Scientist: A phenylalanine stands out among the leucines and glutamines of a mostly helical site on DRP02_07405, a DNA-binding protein from the Asgard group.

The target sequence is MIKMSEDPELETLRKKRAAELEAQAQAQAEAAAQKAEIDAQKAMILRQILTPQARDRLANIKIARPEFAESLENQLISLASRGNLRGQVTEEQLIEILKRLQLGKRESTIEFKRK

The starting minibinder, 80 residues long, is SSVDMIVAGAQRELLGSVKEFYKTVDDNDLTIETLEKYIEEFKFQYRVAAEEPSPLNRELMRALARLIRRLEEMLREARS

Folding the sequences together gives this model.
Amino acid sequence: MIKMSEDPELETLRKKRAAELEAQAQAQAEAAAQKAEIDAQKAMILRQILTPQARDRLANIKIARPEFAESLENQLISLASRGNLRGQVTEEQLIEILKRLQLGKRESTIEFKRK
Amino acid sequence: SSVDMIVAGAQRELLGSVKEFYKTVDDNDLTIETLEKYIEEFKFQYRVAAEEPSPLNRELMRALARLIRRLEEMLREARS
Repeated sequence: MIKMSEDPELETLRKKRAAELEAQAQAQAEAAAQKAEIDAQKAMILRQILTPQARDRLANIKIARPEFAESLENQLISLASRGNLRGQVTEEQLIEILKRLQLGKRESTIEFKRK
Repeated sequence: SSVDMIVAGAQRELLGSVKEFYKTVDDNDLTIETLEKYIEEFKFQYRVAAEEPSPLNRELMRALARLIRRLEEMLREARS
């Protein structure tokens, strides 16, 4: 048998819990909205500084290595904002950047064999 | 070239990050596992810089060497 409404300590705990859950949900919604806005701003900038082929290559990299791709995106945006880029970055240039930074050497040597 | 500028920018950002991390490394309570991972990563970055000599990469190598030495000291202290 449950005596929910007759216990003032239990009612107080429920109100506090409900307020905490609501505040948490609001904070999560605000964080998600801010992230979406930041992502949209980054996408607009990247369209200006990467050729379509370079964007496609970076998108493929992002699927395989999302944290690395995001770091590279931020670096490209930072360089563009400082006026250090002349023209758009091509797919060939992106591949060369990856090679010179040797970022592929950190990949696992474990291969997924398909039978 | 744009590739040269992008690579140099990444190298400058790494140099700045290494210098900033060195300033605060003693303030962090790093685990043995974290210390080992940082030492491995920074030694890798040292080797990468050594493959492409430049004034920027020489400065980066010096900063990395200082940080690696301090991290190795911290690792020895944590293991004792």

How should I read the comparisons between its variants?

Colleague: As informed estimates, since structures and effects on binding are all computed rather than measured. Each variant makes one swap in the baseline, the best binder so far, and is ranked against it.

Scientist: Is S to K at position 17 likely to make the binder stickier toward the target?

Colleague: Yes, it is predicted to be stickier, and it becomes the baseline. The starting binder cannot be placed reliably on the target, so there are no earlier contacts to compare. K17, in the binder's first helix, only grazes target F112, which hardly explains the gain.

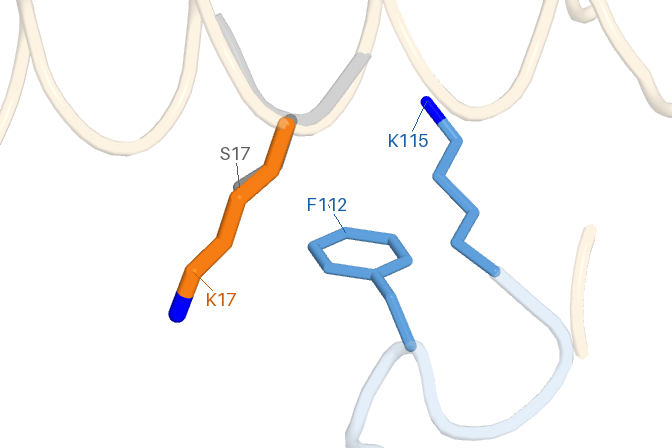
S to K at position 17 near target F112 and K115, with the old binder laid onto the new pose, the old side chain gray, the new one orange and target residues blue. The close-ups each come from a single predicted structure, whose polar contacts are dashed; only those that persist from model to model count as bonds in the text.

Scientist: Is the binder improved by K to T at position 17?

Colleague: It appears not; predicted binding worsens, so K17 stays. Threonine loses the light touch on target F112. Lysine's longer reach or greater preference for helices may explain its advantage over both serine and threonine.

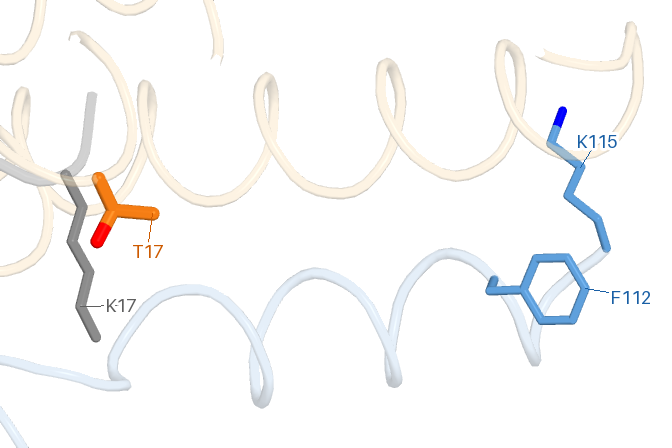
K to T at position 17, with target F112 and K115.

Scientist: What does E to D at position 40 do to affinity?

Colleague: It raises predicted affinity, and D40 joins the baseline. Glutamate at this spot in the second helix has no steady partner on the target, whereas aspartate forms a salt bridge with target R106. The charge is the same, so the shorter side chain presumably positions it better.

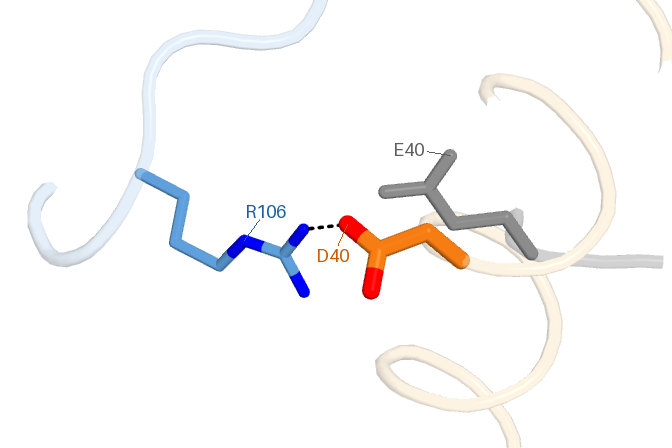
E to D at position 40, with target R106.

Scientist: Would I to Y at position 6 compromise the binder's hold?

Colleague: Yes, the modelled hold weakens, and I6 stays. From the first helix, isoleucine rests against target L76, L79 and I97. Tyrosine keeps those and adds L85, but its neighbours rearrange: binder M5 loses target L79, binder E13 loses its hydrogen bond to target S71, and binder V7 trades target I97 for L101, which binder Q11 also reaches. The large ring may be nudging the helix out of place.

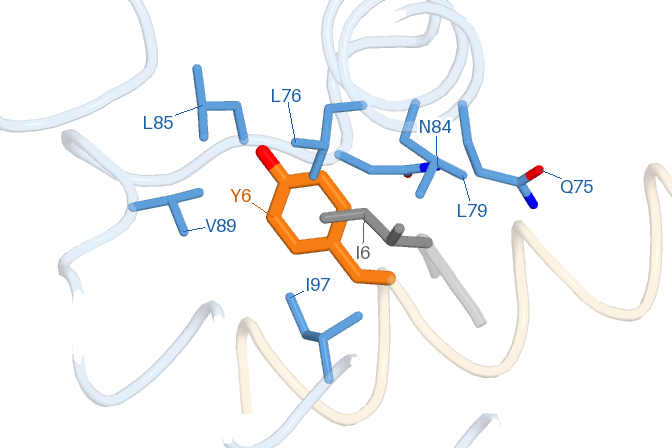
I to Y at position 6, with target residues including L76, L79, L85 and I97.

Scientist: Is E to S at position 41 bad news for binding?

Colleague: Yes, predicted binding suffers, so E41 is kept. Either side chain lies against target I110 from the second helix, but with serine the neighbouring binder D40 loses its salt bridge to target R106. The cost may therefore be indirect.

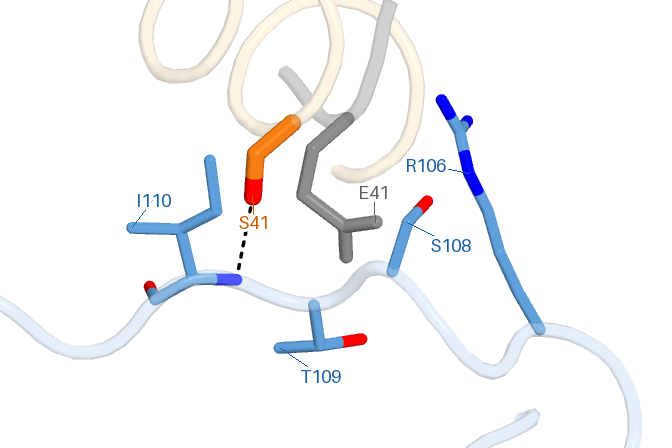
E to S at position 41, with target R106, S108, T109 and I110.

Scientist: Does R to F at position 47 improve recognition of the target?

Colleague: No, computed recognition worsens, and R47 remains. This second-helix arginine sits close to target R106, another positive charge, while phenylalanine makes no lasting contact. Removing a repulsion would ordinarily help, so the contacts don't explain this result.

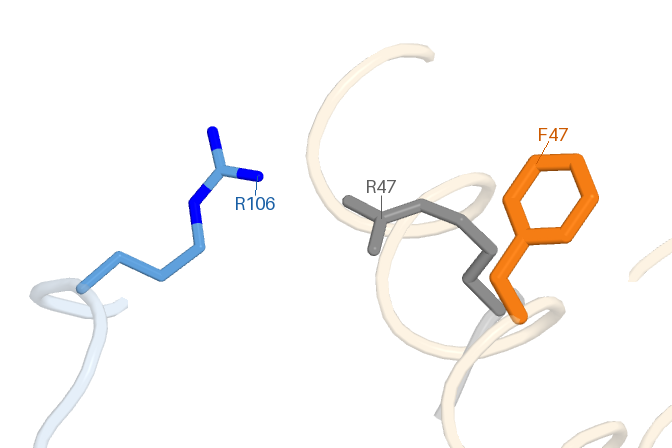
R to F at position 47, with target R106.

Scientist: Is D to S at position 40 likely to make the binder stickier?

Colleague: No, it is expected to be less sticky, so the baseline keeps D40. The salt bridge with target R106 dwindles to a glancing contact. Serine is short and polar but uncharged, which suggests that shortness alone is not enough here.

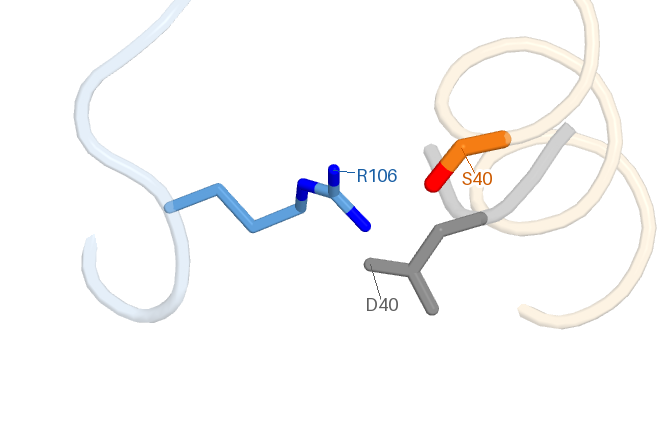
D to S at position 40, with target R106.

Scientist: Is the binder improved by D to W at position 27?

Colleague: It appears not; predicted binding is about the same, and the baseline stands. Aspartate, in the first helix, just brushes target K115, and tryptophan finds no steady partner. The position seems too peripheral for a large ring to contribute.

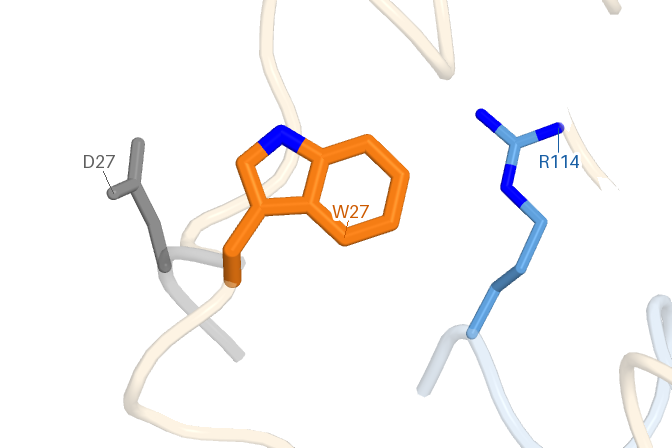
D to W at position 27, with target R114.

Scientist: What happens to affinity with D to F at position 40?

Colleague: Predicted affinity falls, and D40 stays. Phenylalanine settles against target F112 but gives up the salt bridge to target R106. Glutamate, serine and phenylalanine all lack that bridge and all rank below aspartate, pointing to the value of a well-placed negative charge.

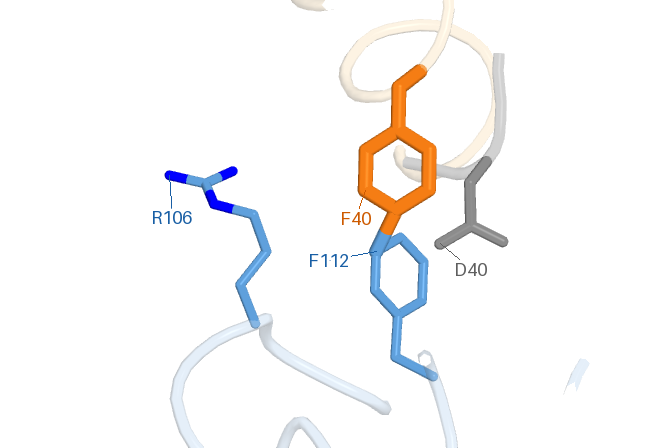
D to F at position 40, with target R106 and F112.

Scientist: Would V to Y at position 3 loosen the binder's hold?

Colleague: Yes, the predicted hold is far weaker, so V3 is retained. Early in the first helix, valine nestles against target Q93, E96 and I97. With tyrosine, the binder no longer has a dependable placement. The ring may be too big for that spot, though there is no reliable structure to confirm it.

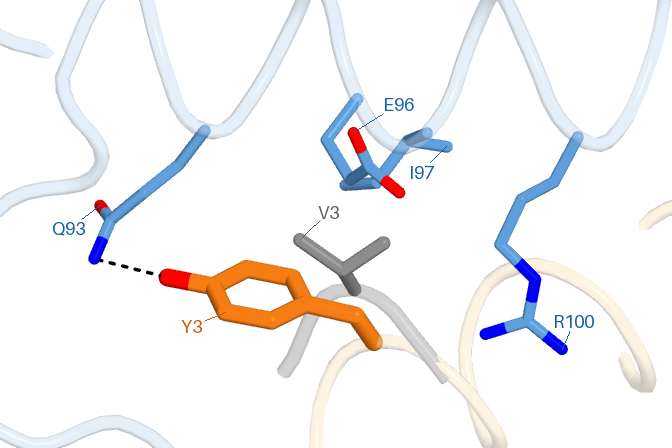
V to Y at position 3, with target Q93, E96, I97 and R100.

Scientist: Is L to D at position 14 bad news?

Colleague: Yes, modelled binding suffers badly, and L14 stays. This first-helix leucine lies against target F112, while aspartate has no stable contact. A short, charged side chain is probably a poor substitute for a hydrophobic one beside that ring, and it may also destabilize the helix.

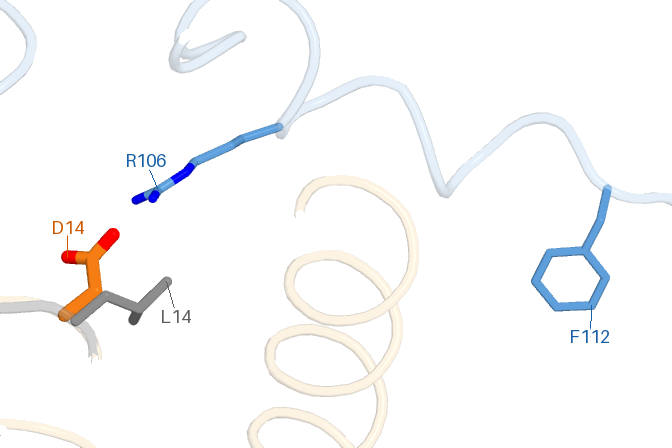
L to D at position 14, with target R106 and F112.

Scientist: Does A to L at position 10 give better recognition of the target?

Colleague: Yes, predicted recognition improves greatly, and L10 enters the baseline. Alanine, in the first helix, touches target L101 and makes a backbone hydrogen bond to target Q75. Leucine instead fits against target F68, S71, L72 and Q75, and binder G9 takes over the backbone bond. Binder E51 loses its hydrogen bond to target Q102, but filling this partly hydrophobic space apparently outweighs that.

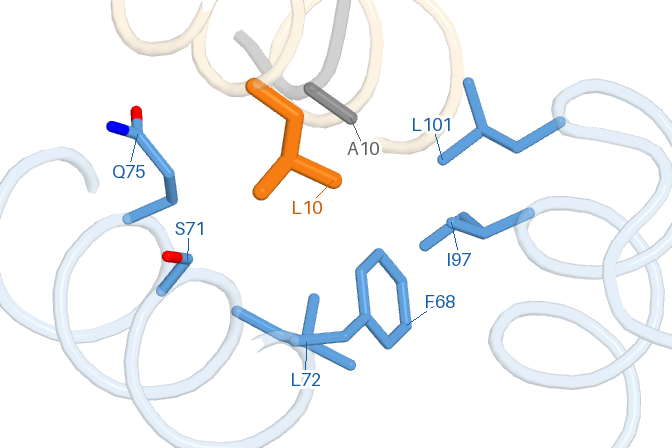
A to L at position 10, with target residues including F68, S71, L72, Q75 and L101.

Scientist: Is I to F at position 6 likely to make it stickier?

Colleague: No, it is predicted to be far less sticky, so I6 remains. Phenylalanine keeps isoleucine's contacts with target L76, L79 and I97 and adds Q75, L85 and V89. However, binder V3 loses target I97, and binder E13 loses its hydrogen bond to target Q75. Like tyrosine here, the ring touches more of the target but seems to unseat its neighbours.

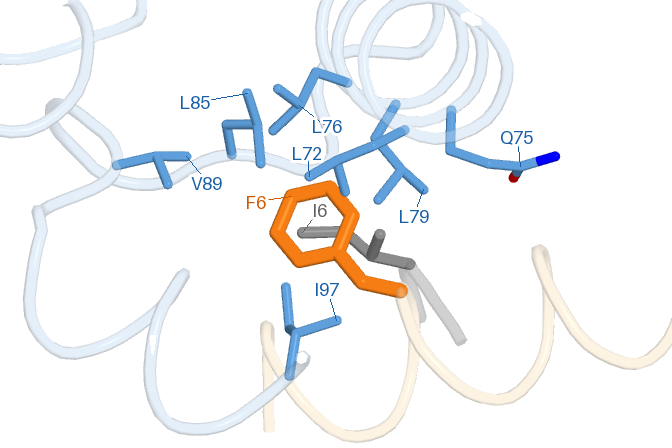
I to F at position 6, with target residues including Q75, L76, L79, L85, V89 and I97.

Scientist: Is the binder improved by E to Y at position 51?

Colleague: Apparently not; computed binding hardly changes, and E51 is kept. In this baseline, the second-helix glutamate only skims target Q102, and tyrosine does no more.

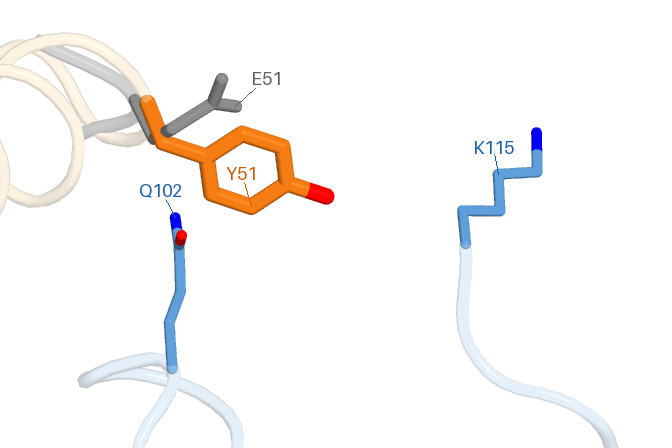
E to Y at position 51, with target Q102 and K115.

Scientist: What does V to Y at position 48 do to affinity?

Colleague: It sharply reduces predicted affinity, so V48 stays. Valine, in the second helix, sits against target L101 and Q102. Tyrosine keeps both, leans on target R100 and hydrogen-bonds to the backbone of target K99 and R100. Meanwhile, binder L10 gains target L101, and binder G9 loses its backbone bond to target Q75. The added bulk may shift the first helix enough to outweigh the new bonds.

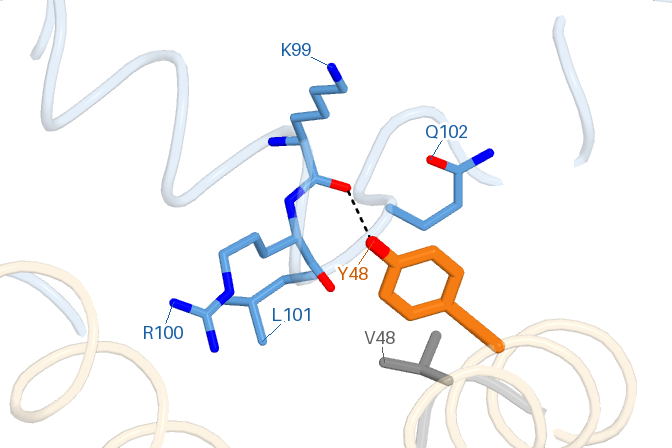
V to Y at position 48, with target K99, R100, L101 and Q102.

Scientist: Would E to W at position 51 compromise the hold?

Colleague: Unlikely; the hold is expected to stay about the same, and the baseline is unchanged. Tryptophan, like glutamate and tyrosine, makes only faint contact with target Q102, so this position seems tolerant.

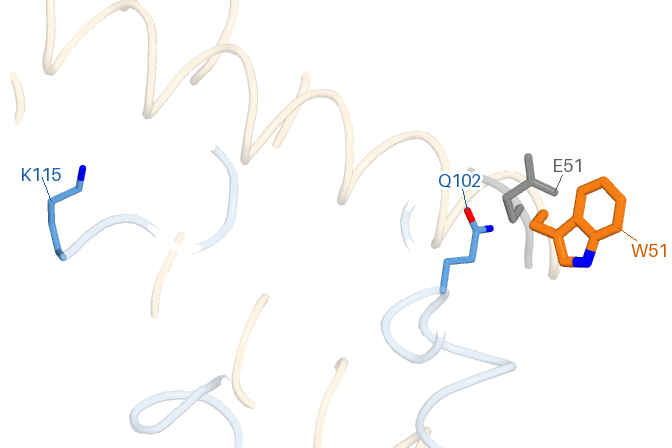
E to W at position 51, with target Q102 and K115.

Scientist: Which variant ranks best overall?

Colleague: The one combining S to K at position 17, E to D at position 40 and A to L at position 10. It is predicted to bind far better than the start, with a confidently modelled interface.

Its sequence is SSVDMIVAGLQRELLGKVKEFYKTVDDNDLTIETLEKYIDEFKFQYRVAAEEPSPLNRELMRALARLIRRLEEMLREARS

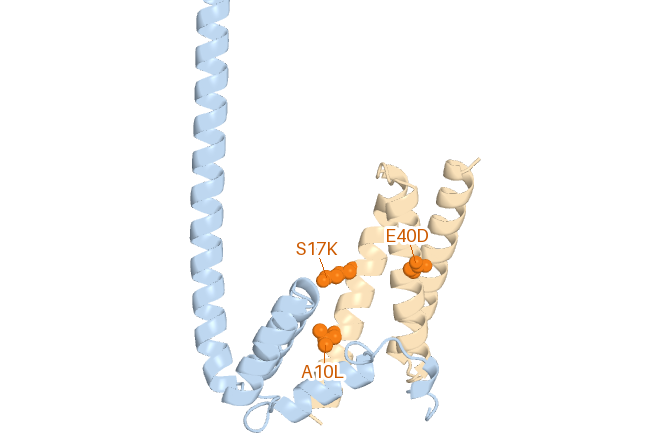
The whole final complex, with the target pale blue, the binder pale orange and side chains that differ from the start as orange spheres.

Scientist: So what does this target want from a binder?

Colleague: The predictions favor a first helix with aliphatic side chains sized to fit: valine at 3 against target Q93, E96 and I97, isoleucine at 6 against target L76, L79 and I97, and leucine at 10 reaching target F68 and L72. Binder M5 and V7 extend that face, while binder F44 and a compact V48 meet the target around Q102. For polar contacts, acidic binder D4 and E52 pair with target R100, binder E13 hydrogen-bonds to target S71 and Q75, and binder G9 makes a backbone bond to that same glutamine.

They also favor keeping the binder's L14, K17, D40, E41 and R47, although none is among the final model's main contacts, so their roles are less certain. Large rings bring no predicted gain at binder positions 27 and 51. The swaps to avoid, by these predictions, are aspartate at 14 and bulky aromatics at 3, 6 and 48, even where a ring adds contacts of its own.